A nanobody against isopentenyl-diphosphate Delta-isomerase

This site poses a problem of mixed chemistry: an exposed phenylalanine and a few aliphatic side chains lie on helices among lysines, acids and amides. A binder has to cover the greasy part without stranding the charges around it. The target is isopentenyl-diphosphate Delta-isomerase from Sporomusaceae, and the binder is a nanobody.

Target sequence: MELWDILDANGNKTGRTIERGQPFREGEYHLVVHVYLINAKGEFLIQKRSLSKRVLPGMWDMTGGAVLAGEDSATGAVREVEEELGIALSHKKLSMIARLKRKSNFIDIWATSIDVSLEDVVMQAGEVDAVKFVSADDMIKIIFSAEYREDNYKQIILNFLKNIQGQSI

Starting nanobody: EVQLVESGGGLVQPGGSLRLSCAASGRSISNFIVGWFRQAPGQEREFVALIIVRDGSTDYSDSAKGRFTISRDNAKNTVYLQMNSLKPEDTGVYFCAAADLDLNLPLYWGQGTQVTVSS

This is the structural model for those sequences.
């Protein structure tokens, strides 16, 4: 049984929880994280969602998932990356890009540096079918073309990608 | 501050061709990424093609590869989608979208142009 903290419209924990898959009432939210993983070359590690996934099967996407009841956002981000990719992240290196409010959730968007090769990745069976590194230029194209992404999400990530190109390693 | 106006849609027979235009006004799109999306009735909007205007690099959906070509005319502040070998499944409203890659990236959308492919 996977439990999520219920958040109010300001993103604060209400003290109540909900089981994954149960409907939210109006004014109730949960927290999701997305994590952008960037190597020293300025490349992004992205994953192909398993064909067995109900939502967006087989699509290339960043690592992410729901924050569990009792976790904060950073802890959820670290846990999701370790579970899906076998990569241990440092909380100290996580930087929040933004929080977005959506219909029934908030999404916290994180970025962090990583020092791993593809050989070191341990993909979670049933969640991740493939991984690859892509350039910042390719990431711009992926984000812009992603039909399933909201315009404000795209705007934030495209601005982030432009800024790190100026800082490239 | 940027307005996008699509044109060039119409009715065409299968195997035919159309050229869509996305004319931008307000500012130069030289530092934008510009693309085409389409939506058939009752379907979600889907990606067709994009161009990074500054360097001319492009990308295409699987359904567009080999049949469609996206291009730019910087002097006219316009992006084109040449659509060849059209099929009934290409029917839909085609929307131009653009994002400024320099700063604070608002996404801009046009109103759409209808493409109908039927025999």

All structures and binding effects here are computed, not measured. Numbering runs sequentially along each chain, rather than by an antibody scheme. Each variant is built on the best design so far, the template, and compared with it.

At the outset, the nanobody's I33, F37, L50, A97 and L107 surround the target's F144. Its F47 rests on the target's S145, and its W109 hydrogen-bonds to D151.

1. We begin with L to R at position 50, in CDR2, and L to I at position 107, in CDR3. L50 lies against the target's K141 and F144, and L107 against F144, D151, K154 and Q155. The pair is predicted to strongly disfavor complex formation. No reliable pose emerges. Arginine beside K141 could be costly, but so could the altered branching at 107.

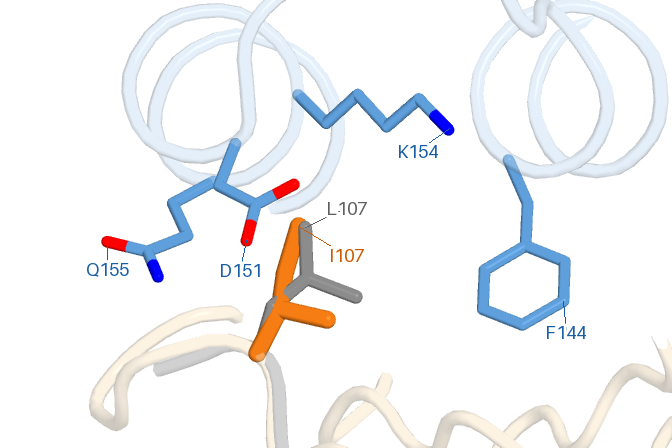
L to I at position 107, overlaid on the template's pose near F144, D151, K154 and Q155, with the old side chain gray, the new one orange and target residues blue. Dashes in these pictures mark polar contacts in a single prediction; the discussion ignores those that don't recur across predictions.

2. Next is P to K at position 106, where the CDR3 proline grazes the target's Q155. This variant is probably a far weaker binder by the model's estimate. Lysine also only grazes Q155, and the nanobody's S57 gains a hydrogen bond to K141. The contacts don't explain the loss; perhaps proline's ring holds the loop in shape.

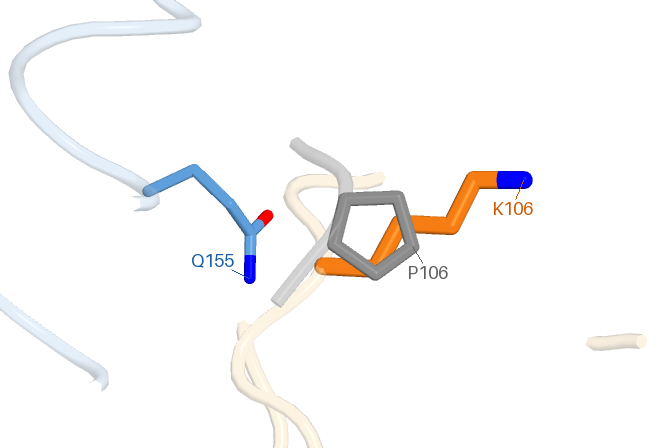
P to K at position 106, with the target's Q155.

3. The mutation L to D at position 107 replaces the leucine lying across the target's F144, D151, K154 and Q155. Per the model, affinity drops sharply. The complex cannot be placed with confidence. Aspartate likely gives up nonpolar cover while bringing a negative charge close to D151.

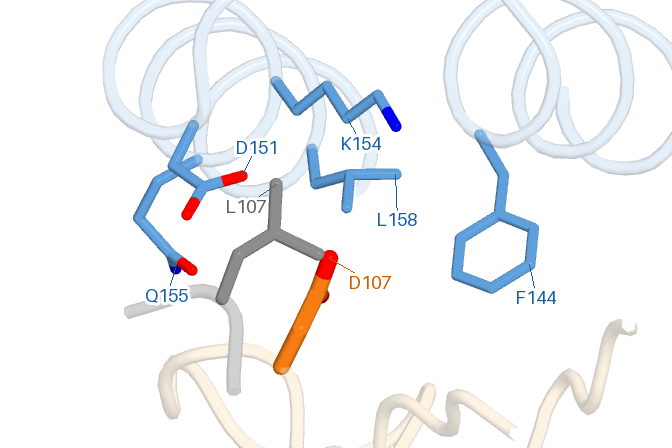
L to D at position 107, among the target's F144, D151, K154, Q155 and L158.

4. This variant combines L to M at position 105 with P to K at position 106, both original residues just brushing the target's Q155. For predicted binding, the combination is harmful. Methionine reaches the target's L158, N159 and K162, while lysine stays marginal. The loss is smaller than with lysine alone, so the longer, flexible methionine may compensate in part.

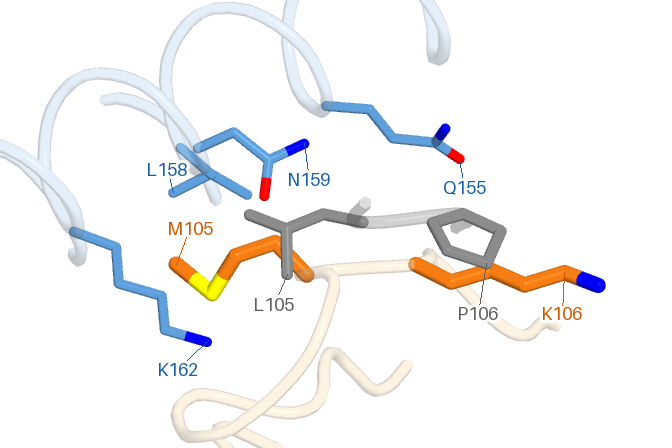
L to M at position 105 and P to K at position 106, with the target's Q155, L158, N159 and K162.

5. With P to R at position 106, the proline skimming the target's Q155 gives way to arginine. In the model, this seems to disfavor complex formation. Arginine settles against Q155, and the backbone of the nanobody's L107 hydrogen-bonds to that same glutamine. These contacts may soften the cost of losing proline's rigidity without repaying it.

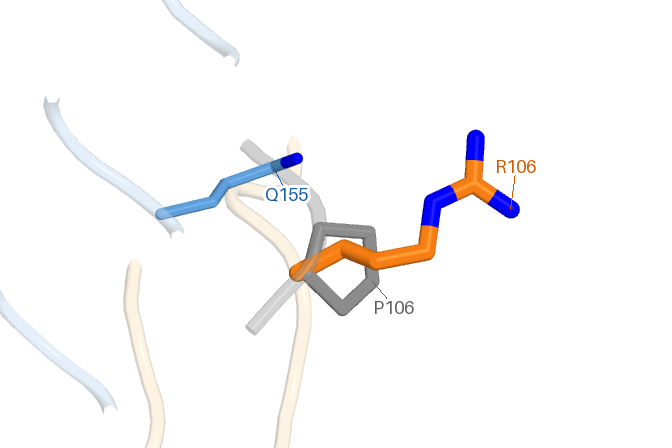
P to R at position 106, with the target's Q155.

6. Here we have V to A at position 34 and I to D at position 52. V34, in CDR1, scarcely meets the target's F144, while I52, in CDR2, leans on K141. The variant is expected to bind far more weakly than the template. It has no dependable pose. Aspartate could in principle pair with lysine, but it may forfeit packing along the lysine's hydrocarbon stem; alanine could separately loosen the nanobody's core.

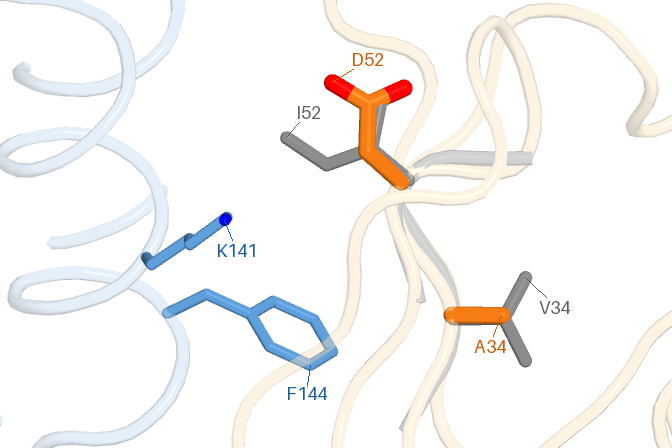
I to D at position 52 and V to A at position 34, overlaid on the template's pose near the target's K141 and F144.

7. The mutations are G to L at position 35 and L to I at position 101. G35 sits at the edge of the target's F144, and L101 lightly touches I140 and K162. Computed affinity falls steeply. No convincing complex forms. Leucine may fill space that the F144 ring needs, though the isoleucine could also contribute.

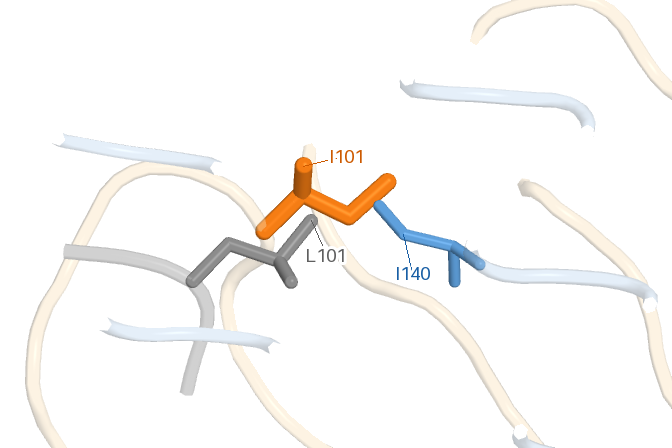
L to I at position 101, with the target's I140.

8. Now G to R at position 35 alone replaces the glycine bordering the target's F144. The predicted effect on binding is very harmful. The pose is unresolved. Both large replacements tried here accompany the same result, suggesting that glycine leaves room for the ring.

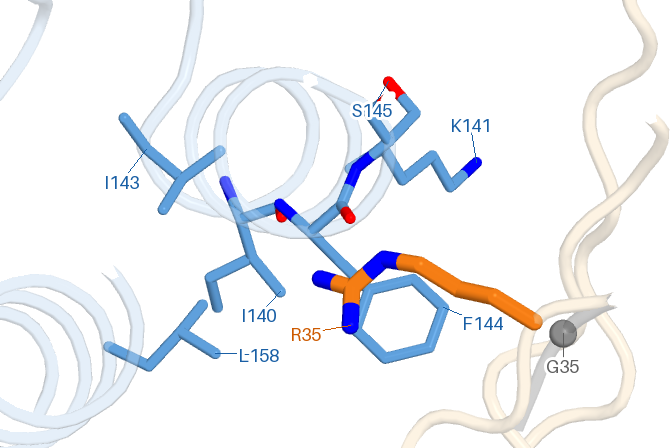
G to R at position 35, overlaid on the template's pose among the target's I140, K141, I143, F144, S145 and L158.

9. The mutation D to N at position 55 changes a CDR2 residue with no persistent target contact. It is predicted to favor complex formation, and this variant becomes the template. Asparagine makes no lasting contact either, although the nanobody's S57 gains a hydrogen bond to K141. That bond also appeared in variant 2, so a likelier explanation is the removal of negative charge near the target's D137.

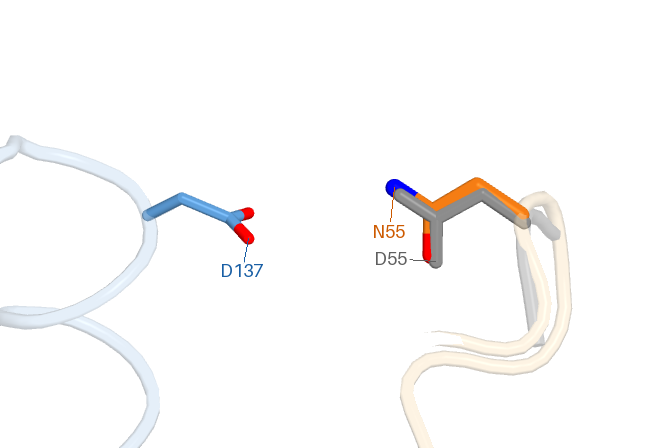
D to N at position 55, with the target's D137.

10. We next pair D to L at position 59 with L to F at position 101. D59 grazes the target's K141, and L101 grazes I140 and K162. The modelled variant is a much weaker binder. Leucine now lies on K141, phenylalanine meets I140 and hydrogen-bonds through its backbone to K162, and the nanobody's R54 and N55 engage D137. However, the framework's F47 loses its packing and backbone bond with the target's E147. The nanobody may have shifted, trading one edge of the site for another.

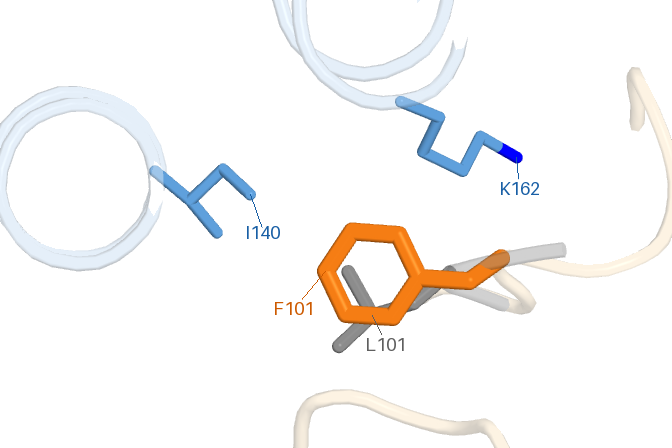
L to F at position 101, with the target's I140 and K162.

11. P to K at position 106 returns on the N55 template, where proline still skims the target's Q155. Per the model, it greatly lowers affinity. Lysine's own contact remains slight, and a new backbone bond from the nanobody's L107 to Q155 does not rescue it. This again points to loop shape.

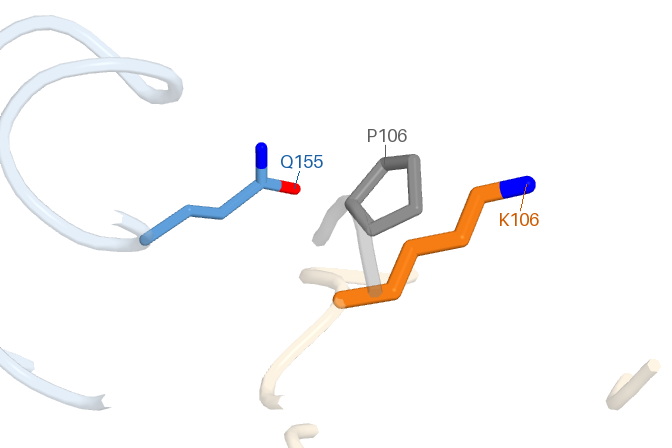
P to K at position 106, beside the target's Q155.

12. This variant carries L to V at position 103 and L to G at position 107. The L103 backbone hydrogen-bonds to the target's K162, and L107 covers D151, K154 and Q155. For binding, the pair is predicted to be severely harmful. No trustworthy pose is found. Removing the side chain at 107 is a plausible cause, though valine's part cannot be separated out.

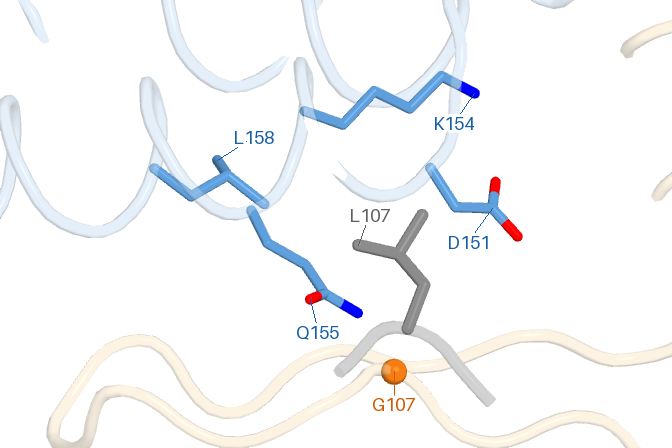
L to G at position 107, with the target's D151, K154, Q155 and L158.

13. D to V at position 102 replaces an aspartate in glancing contact with the target's K162. In the model, complex formation seems essentially unaffected, and the template stays. Valine only brushes K162 and I169, suggesting that this peripheral position gains little from either charge or nonpolar surface.

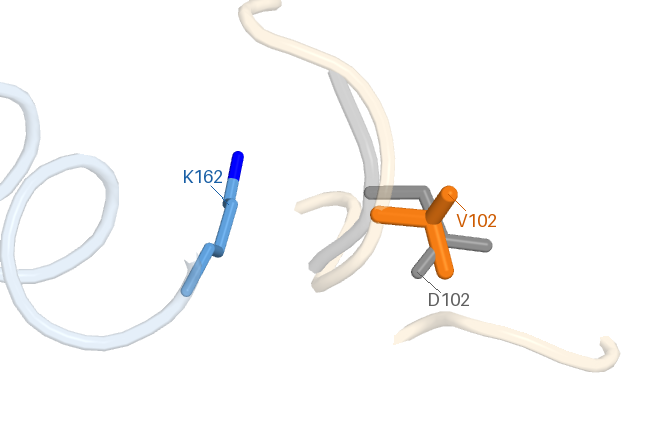
D to V at position 102, with the target's K162.

14. Here L to H at position 105 accompanies P to S at position 106, both starting at the fringe of the target's Q155. The variant is predicted to be the weaker binder. Histidine grazes Q155 and N159, serine grazes Q155, and the nanobody's A99 loses contact with F144. A loosened CDR3 would fit, though neither mutation is isolated.

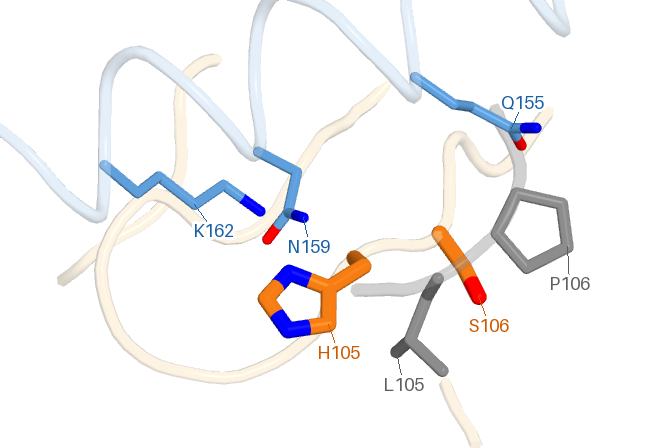
L to H at position 105 and P to S at position 106, with the target's Q155, N159 and K162.

15. In CDR1, N to G at position 31 comes with I to V at position 33. N31 has no regular partner, while I33 rests on the target's F144. Per the model, the pair probably boosts affinity, and it joins N55 in the template. G31 stays free, and V33 meets both I140 and F144. The nanobody's I52 adds contacts with D137 and I140, and N55 hydrogen-bonds to D137, although L103 loses its backbone bond to K162. Smaller residues may let CDR1 and CDR2 sit closer, but the credit cannot be divided.

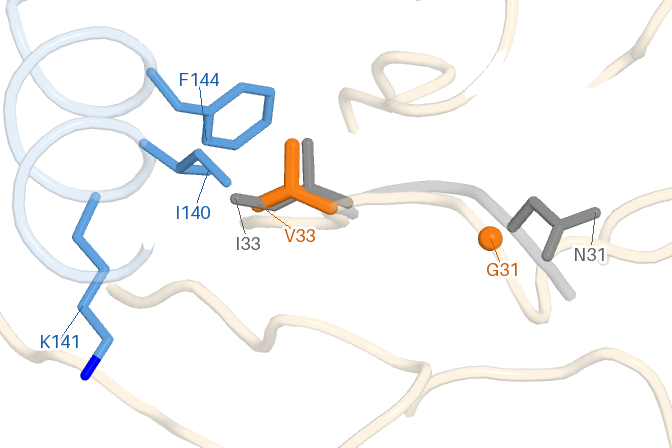
I to V at position 33 and N to G at position 31, with the target's I140, K141 and F144.

16. P to K at position 106 is combined with L to I at position 107. Proline now sits against the target's Q155, and leucine against D151, K154 and Q155. The computed effect on binding is very harmful. Isoleucine keeps those partners and adds a backbone bond to Q155, but lysine makes only slight contact. Despite gains at the target's N159 and K162, the nanobody's F47 loses E147 and T58 loses its backbone bond to K141. Given its earlier showing, lysine could account for the drop.

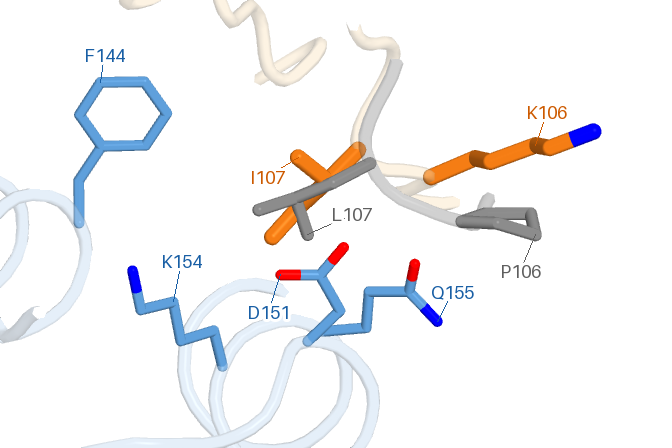
L to I at position 107 and P to K at position 106, with the target's F144, D151, K154 and Q155.

The best design is variant 15, carrying G31, V33 and N55. It is predicted to bind better than the start, with a confidently modelled interface.

Final nanobody: EVQLVESGGGLVQPGGSLRLSCAASGRSISGFVVGWFRQAPGQEREFVALIIVRNGSTDYSDSAKGRFTISRDNAKNTVYLQMNSLKPEDTGVYFCAAADLDLNLPLYWGQGTQVTVSS

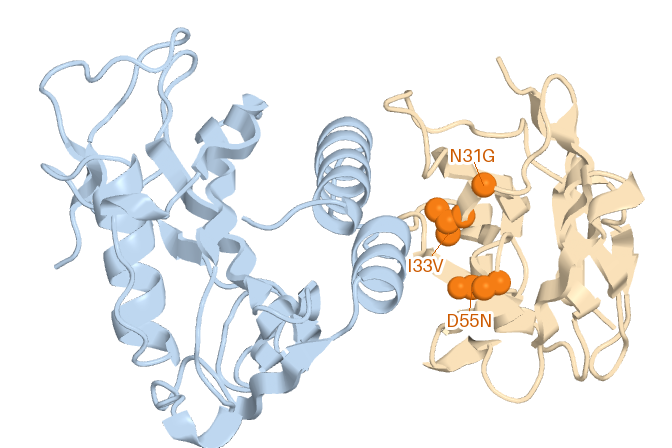
The final complex, with the target pale blue, the nanobody pale orange and side chains that differ from the start as orange spheres.

For this target, the predictions favor a roomy nonpolar pocket for F144, lined by the nanobody's V33, F37, L50, A97 and A99, with glycine at 35. Aliphatic residues at 50 and 52 suit the target's K141, and neutral asparagine at 55 suits D137. In CDR3 they favor proline at 106 and leucine at 107 against the helix bearing D151, K154 and Q155, while position 102 tolerates valine. The framework contributes too, with F47 on the target's S145 and E147, and W109 bonded to D151. They argue against bulk at 35, aspartate at 107, replacing the proline, and added contacts that come at the expense of the hold on E147.